The target is the Lcl C-terminal domain-containing protein from Marinomonas.

Target sequence: MNKFLIASMLTGVLAVQAQAACNTSTIAATTPNENFTIDEDNGVVLDHTTGLMWKRCVEGFTGADCRSGDAMQSTFVAAVEHIDALNEGEGFAGYNDWRLPNVKELRSIVEERCARPSLNEEVFPLKNTDAADDRTTINSMTLFTSTPTSYYDSTDTFIWTVSFGTGELDRSSLQEYNYIRFFRLVRDAH

Starting minibinder: NIFDGLTIEELEELIEETELELKEVVREYNEKVESDEEPSIKEIVKVVKTLMPLFEVKKKAEEAAQ

Folding the sequences together gives this model.
Amino acid sequence: MNKFLIASMLTGVLAVQAQAACNTSTIAATTPNENFTIDEDNGVVLDHTTGLMWKRCVEGFTGADCRSGDAMQSTFVAAVEHIDALNEGEGFAGYNDWRLPNVKELRSIVEERCARPSLNEEVFPLKNTDAADDRTTINSMTLFTSTPTSYYDSTDTFIWTVSFGTGELDRSSLQEYNYIRFFRLVRDAH
Amino acid sequence: NIFDGLTIEELEELIEETELELKEVVREYNEKVESDEEPSIKEIVKVVKTLMPLFEVKKKAEEAAQ
Repeated sequence: MNKFLIASMLTGVLAVQAQAACNTSTIAATTPNENFTIDEDNGVVLDHTTGLMWKRCVEGFTGADCRSGDAMQSTFVAAVEHIDALNEGEGFAGYNDWRLPNVKELRSIVEERCARPSLNEEVFPLKNTDAADDRTTINSMTLFTSTPTSYYDSTDTFIWTVSFGTGELDRSSLQEYNYIRFFRLVRDAH
Repeated sequence: NIFDGLTIEELEELIEETELELKEVVREYNEKVESDEEPSIKEIVKVVKTLMPLFEVKKKAEEAAQ
């Protein structure tokens, strides 16, 4: 029994990978690489234009290109409690002052010339996965901010969120405890 | 749960009171931002943690009454 038929040429299905849609010919980058210092060894990014230091991976992802681990989709309360536990414990990259970004800070890392994601992936890598459903979810992640809001004429209260599909603002209800979102950590660099 | 013995009407009253408290702590947060004080989301989180079990107990009580 010495013939193994390697005639699996019928398995040559081409997978089309979704790619970020960027208009590089007519629109200037809003988050150009030169604004950032990337510390791959410690997993942080210094933004020279804002004076913010970012944790490079979305929370739950790890490794130099953020390809290990699983994203932490959490309720707002669980995200804040995770950050408190991190800061009370070992911290990250030698720091214990991590927090959720406010809405203006998170908007500052939206790459306006790109969509799906609206993010400079050279500075802020996203997990590359073979599963199309996971890739679509990751490329359009909605992230919490720390900025609350409410309506004048109701008891409804919200946290602002940013969708990295196209950079839109949206809101997550504080009263509907089952909303889960991604989140990214930031600190003041100084 | 400490809320399990309450009527639906009692739960609705507590929910309303807690929702008003949540709106007040959001307003206080925004006042600190406007006055250059360091705001904290800790009070918001504390109130939300009170509100969620009230909704869960009310939902169970409503299902039991059907």

None of these binders has been made or tested; all structures and binding effects are computed predictions.

Trial 1 changes the binder by Glu19→Thr and Val48→Phe. Glu19, in helix 1, touches target Thr155 and hydrogen-bonds to Gln175; Val48, in helix 2, sits against target Val77 and Leu174. If these changes go ahead, the starting design, our incumbent, is predicted to remain by far the better binder. The variant cannot be placed reliably on the target, perhaps because phenylalanine overfills valine's space.

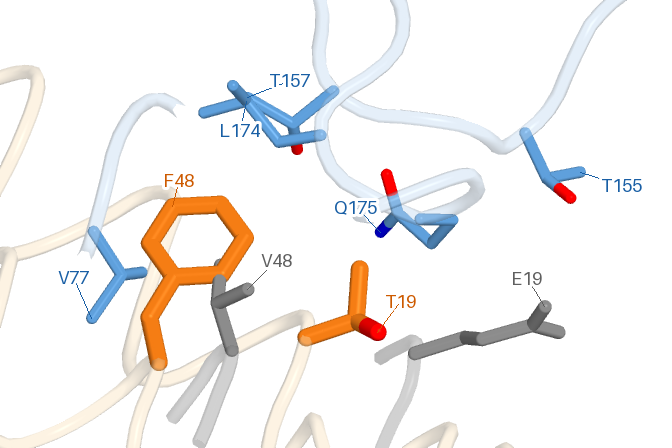
Val48→Phe and Glu19→Thr near target Val77, Thr155, Leu174 and Gln175, with old side chains gray, new ones orange and target residues blue. In every panel, a dashed line is a polar contact in that particular model; some don't hold up in repeat predictions, and the text doesn't count them.

Trial 2 makes Met52→Ser and Glu56→Leu in helix 2. Met52 rests on target Tyr177, to which Glu56 hydrogen-bonds. The expectation is that the pair greatly weakens binding. No dependable complex emerges; serine may be too small to cover the tyrosine ring.

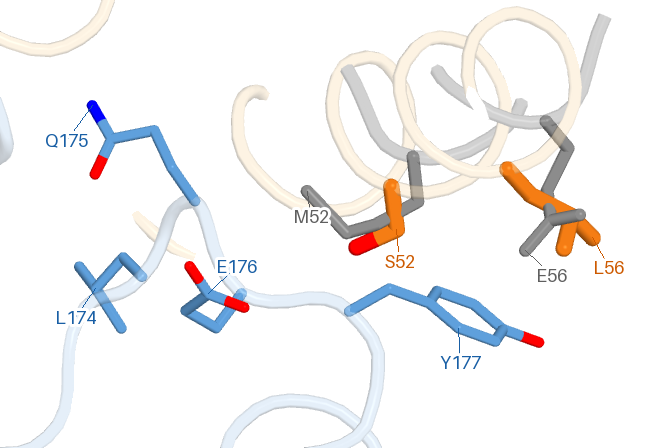
Met52→Ser and Glu56→Leu beside target Leu174 through Tyr177.

Trial 3 combines Leu22→Met, Lys23→Leu and Val26→Arg in helix 1. Leu22 touches target Thr157 and Leu174, Lys23 hydrogen-bonds to the target backbone at Tyr151, Tyr152 and Ser154, and Val26 meets target Pro148, Thr149 and Thr157. Probably, the modelling says, this leaves the binder holding far less tightly. Its position is unresolved. Leucine cannot donate lysine's hydrogen bonds and arginine is much longer than valine, so either could be responsible.

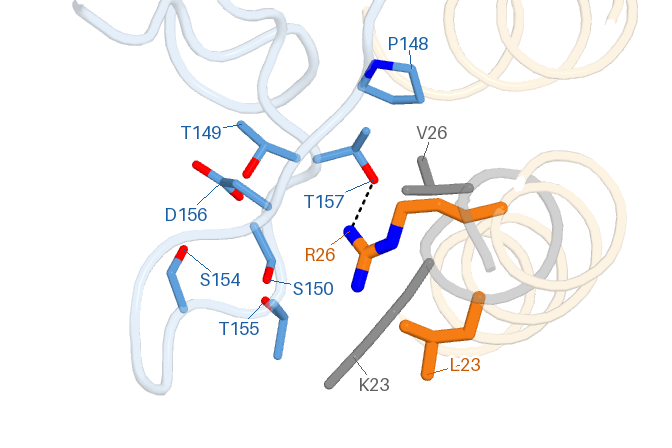
Val26→Arg and Lys23→Leu near target Pro148, Thr149, Ser154 and Thr157.

Trial 4 makes Pro53→Ala and Phe55→Gln in helix 2. Pro53 has no lasting target contact, while Phe55 leans on target Gln175. This variant is a stronger predicted binder and becomes the incumbent. Gln55 lies against target Tyr177 and Lys23 against target Ser154, although Glu19 loses its hydrogen bond. Removing proline may steady the helix, but the two changes are not tested separately.

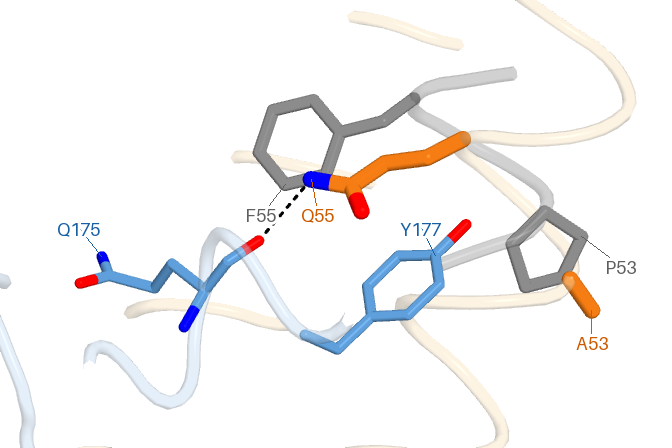
Phe55→Gln and Pro53→Ala with target Gln175 and Tyr177.

Trial 5 tries Glu19→Pro and Ile44→Ser. Glu19 now only grazes target Thr155 and Gln175, and Ile44 in helix 2 covers target Pro148. Binding drops sharply, per the model, with no clear docking position. Proline likely disturbs helix 1, and serine gives up a nonpolar contact.

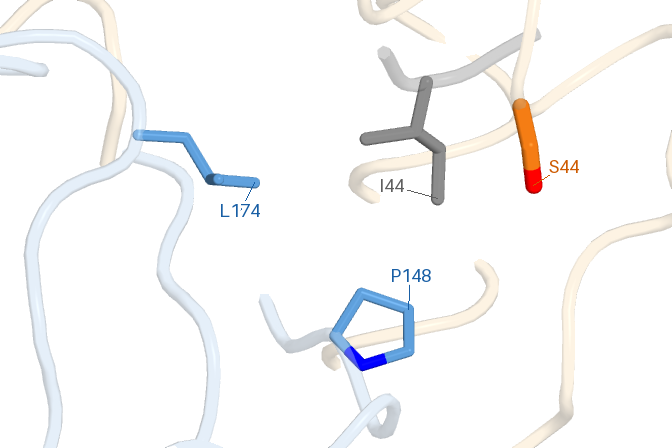
Ile44→Ser near target Pro148 and Leu174, overlaid on the incumbent's pose.

Trial 6 brings Glu16→Tyr, Asn30→Leu and Met52→Trp. In helix 1, Glu16 has no consistent partner and Asn30 brushes target Pro148; Met52 contacts target Val77 and Tyr177. With these changes, the incumbent is predicted to be outperformed, so all three carry forward. Trp52 spreads over target Thr75, Val77, Glu176 and Tyr177 and hydrogen-bonds to the Leu174 backbone. Tyr16 reaches target Thr155, Leu30 stays marginal, and Glu19 and Glu56 regain their hydrogen bonds, while Leu22 leaves target Leu174. Tryptophan's broad ring and NH donor plausibly help, though its share is not isolated.

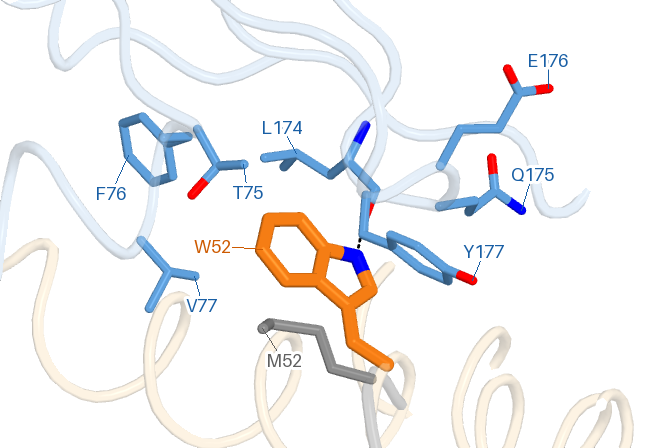
Met52→Trp among target Thr75, Val77, Leu174, Glu176 and Tyr177.

Trial 7 makes Leu22→Asn, Trp52→Leu and Glu56→Arg. Leu22 touches target Thr157, Trp52 spans target Val77 and Tyr177, and Glu56 bonds to that tyrosine. The prediction is that binding weakens greatly. No reliable arrangement is found, possibly because leucine has neither tryptophan's flat surface nor its donor.

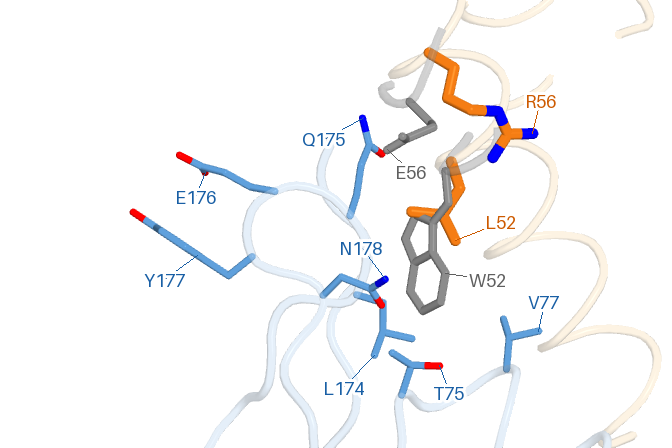
Trp52→Leu and Glu56→Arg near target Thr75, Val77, Leu174 and Tyr177.

Trial 8 combines Glu19→Tyr, Val48→Tyr and Trp52→Ile. Glu19 engages target Thr155 and Gln175, while Val48 and Trp52 both meet target Val77 and Leu174. These changes are expected to leave the binder attached far less tightly. The new contacts cannot be trusted, but crowding at binder position 48 and loss of the ring at 52 are plausible causes.

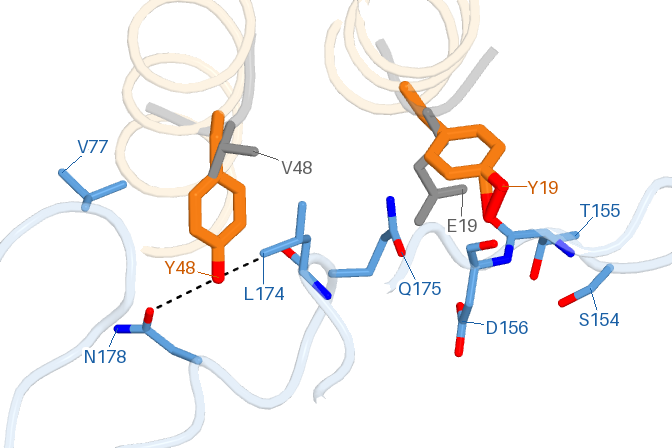
Glu19→Tyr and Val48→Tyr with target Val77, Thr155, Leu174 and Gln175.

Trial 9 makes Leu30→Asn and Trp52→Tyr. Leu30 skims target Pro148 and Thr149, and Trp52 stretches from target Thr75 and Val77 to Tyr177. The variant is a weaker predicted binder than the incumbent. Tyr52 keeps the backbone bond to target Leu174 and contact with Glu176 and Tyr177, but misses Thr75 and Val77; binder Glu56 also loses its bond. The smaller ring seems to cover only part of the patch, though Asn30 may contribute.

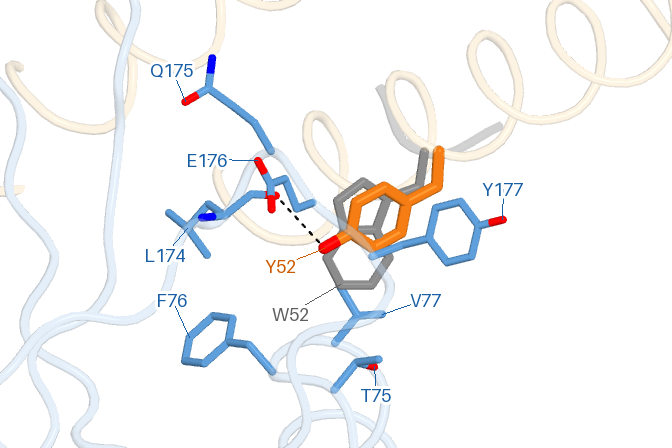
Trp52→Tyr among target Thr75, Val77, Leu174, Glu176 and Tyr177.

Trial 10 tries Glu19→Pro, Lys23→Thr and Lys49→Pro. Glu19 bonds to target Gln175 and Lys23 to the target loop around Tyr152; Lys49 in helix 2 lies on target Val77 and forms a salt bridge with Glu81. Modelled binding falls steeply, leaving no credible complex. A proline in each helix probably damages the fold, and threonine lacks lysine's reach.

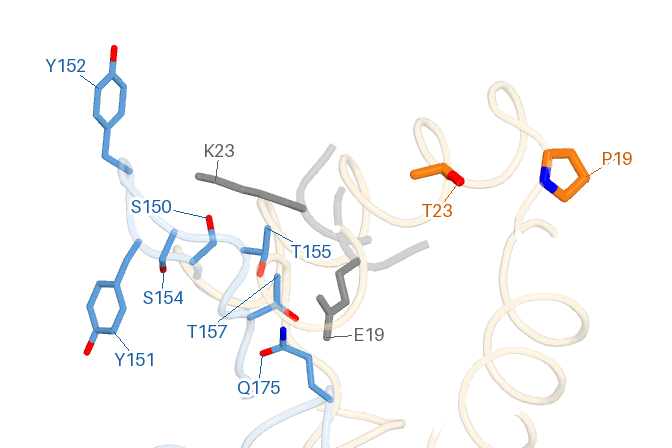
Lys23→Thr and Glu19→Pro near target Tyr151, Tyr152, Ser154 and Gln175, overlaid on the incumbent's pose.

Trial 11 makes Lys49→Ser and Lys59→Leu in helix 2. Lys49 engages target Val77 and Glu81, whereas Lys59 hardly reaches target Tyr177. If both go ahead, the incumbent is predicted to be much the better binder. The variant's placement is uncertain. Losing Lys49 is the likelier cause, since serine supplies neither its charge nor its long nonpolar stem.

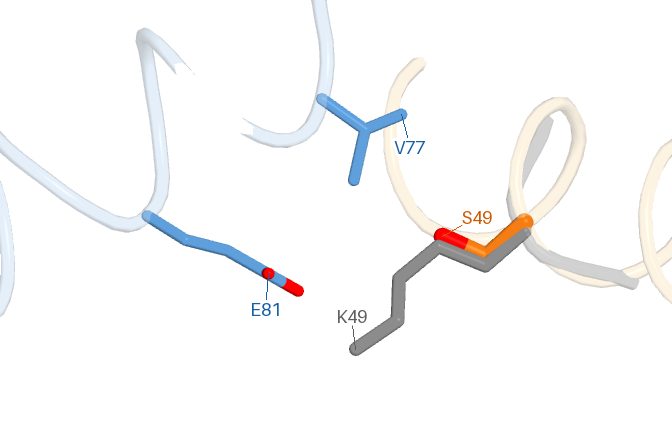
Lys49→Ser beside target Val77 and Glu81, overlaid on the incumbent's pose.

Trial 12 combines Tyr16→Phe, Leu22→Trp and Val48→Tyr. Tyr16 touches target Thr155, Leu22 target Thr157, and Val48 target Val77 and Leu174. The computed effect is a severe weakening of binding, without a settled pose. Every variant with an aromatic at binder position 48 fares this way, suggesting a tight space, although each carries other changes.

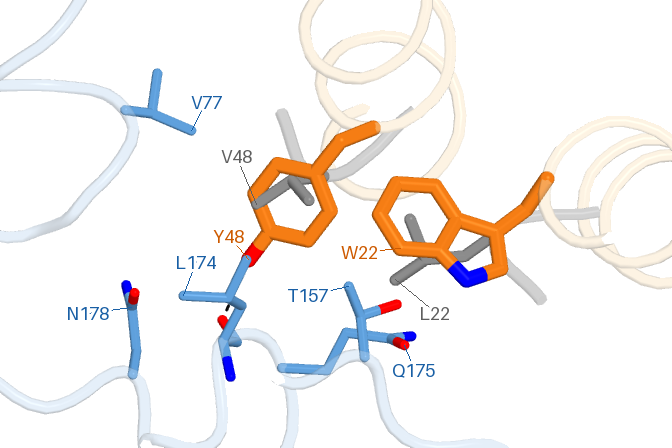
Val48→Tyr and Leu22→Trp near target Val77, Thr157 and Leu174.

Trial 13 makes Glu19→Ile, Tyr29→Lys and Leu51→Tyr. Glu19 and helix 2's Leu51 both meet target Gln175; Tyr29 in helix 1 rests on target Pro148 and hydrogen-bonds to the Ser146 backbone. The binder probably holds far less tightly, by prediction. Lys29 and Tyr51 keep the packing, but the hydrogen bonds from positions 19 and 29 disappear. Binder Tyr16 and Leu20 also leave target Thr155, and Lys23 loses its bond to target Tyr152. Tyr29 may help hold helix 1 in place.

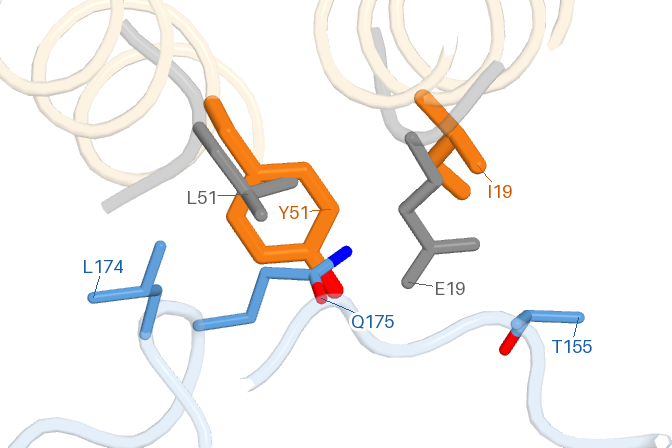
Glu19→Ile and Leu51→Tyr with target Thr155, Leu174 and Gln175.

Trial 14 brings Lys32→Ala in helix 1, Glu38→Asp in the loop and Ile41→Leu in helix 2. Only Ile41 steadily touches the target, at Val80 and Ser146. This variant is a stronger modelled binder and becomes the incumbent. Leu41 adds target Phe76 and Leu30 settles onto target Pro148, while Glu56 loses its bond to target Tyr177. Leucine's branching may fit this nonpolar patch better, though the other changes could act indirectly.

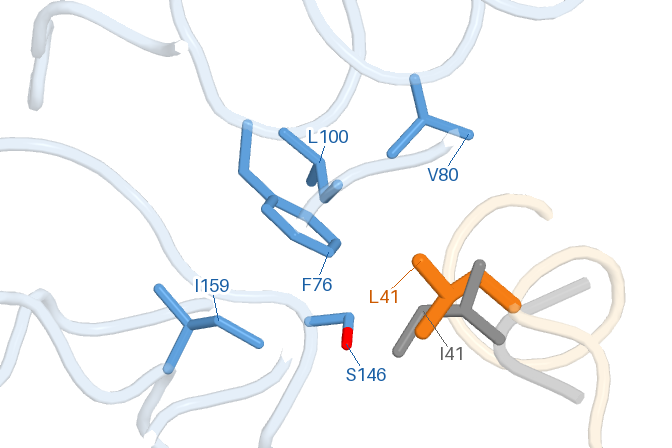
Ile41→Leu among target Phe76, Val80, Leu100 and Ser146.

Trial 15 tries Leu22→Tyr and Val26→Pro. Both old residues touch target Thr157, and Val26 also meets target Pro148 and Thr149. Binding plunges, per the model, and no convincing pose remains. Proline may distort helix 1 where it meets the target, and tyrosine may be too bulky.

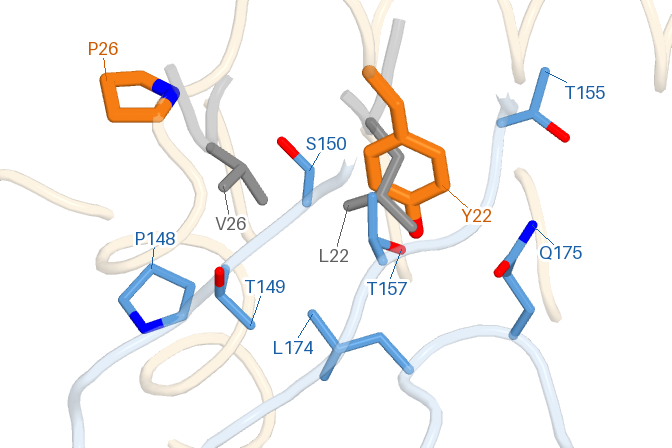
Val26→Pro and Leu22→Tyr near target Pro148, Thr149 and Thr157, overlaid on the incumbent's pose.

Trial 16 makes Thr18→Ser, Glu19→Ser and Leu51→Ile. Thr18 has no stable target contact, Glu19 hydrogen-bonds to target Thr155 and Gln175, and Leu51 touches that glutamine. With these changes the incumbent is predicted to be roughly matched, so it stays. Ser19 still touches target Thr155, without the hydrogen bonds, and Ile51 keeps target Gln175. Gains elsewhere, including a Trp52 bond to the target's Gln175 backbone, may offset scattered packing losses.

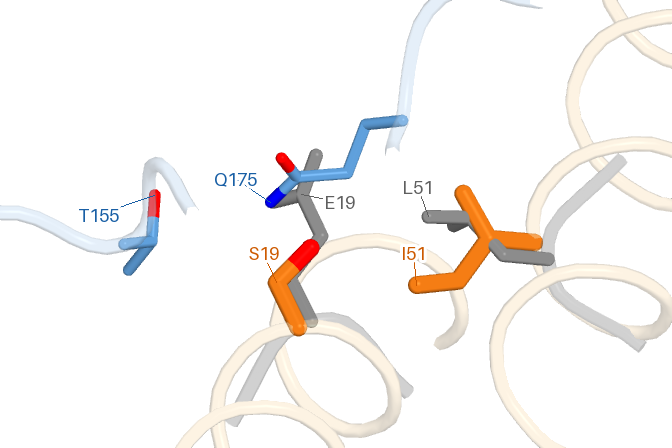
Glu19→Ser and Leu51→Ile beside target Thr155 and Gln175.

Trial 17 pairs Glu19→Ser with Glu43→Asp. Glu19 bonds as before, and Glu43 in helix 2 has no regular target partner. The expectation is that binding is about unchanged, and the incumbent stays. Ser19 touches target Thr155, Leu20 leaves it, and Lys23 adds contact with target Ser150 and Thr155. Both serine variants suggest that Glu19's hydrogen bonds are dispensable.

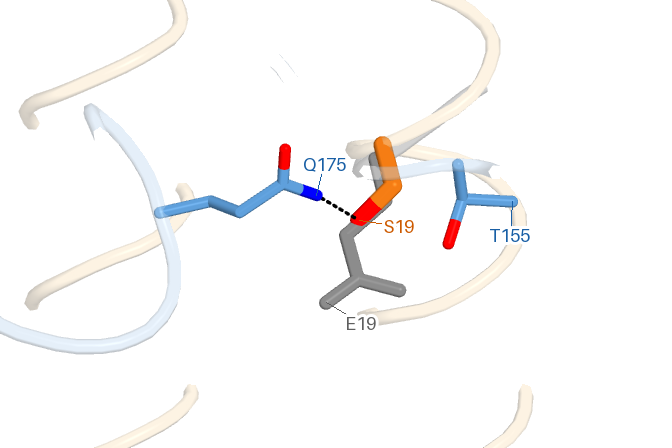
Glu19→Ser beside target Thr155 and Gln175.

The best design comes from trial 14 and is predicted to bind far better than the start. It carries Glu16→Tyr, Asn30→Leu, Lys32→Ala, Glu38→Asp, Ile41→Leu, Met52→Trp, Pro53→Ala and Phe55→Gln.

Final sequence: NIFDGLTIEELEELIYETELELKEVVREYLEAVESDEDPSLKEIVKVVKTLWALQEVKKKAEEAAQ

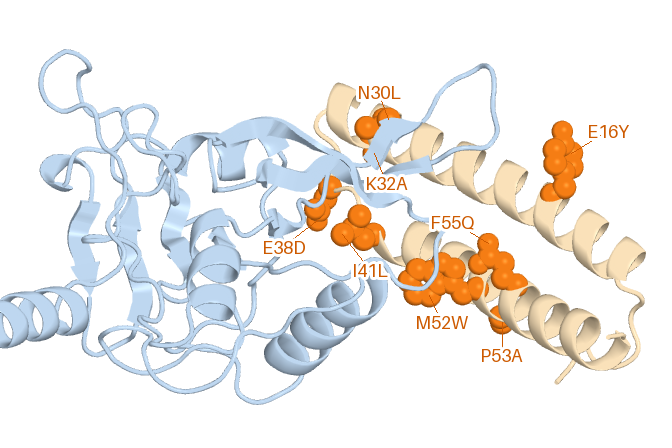
The final complex, with the target pale blue, the binder pale orange and side chains that differ from the start as orange spheres.

On binder helix 2, the predictions favor tryptophan at 52, spanning target Val77 and Tyr177 while bonding to the Leu174 backbone. They also favor aliphatic side chains at 41, 44, 45 and 48 against target Phe76, Val77, Val80, Pro148 and Leu174, and lysine at 49 opposite target Glu81. On helix 1, they favor keeping Lys23 and Tyr29 as donors to the target backbone, with Tyr16, Leu22, Val26 and Leu30 covering target Thr155, Thr157 and Pro148. Binder position 19 tolerates serine, and 51 tolerates isoleucine.

The predictions disfavor prolines within the helices, aromatics at 22 or 48, smaller residues at 52, and removal of Lys23 or Lys49. Because every trial combines changes, each single-position preference remains an inference.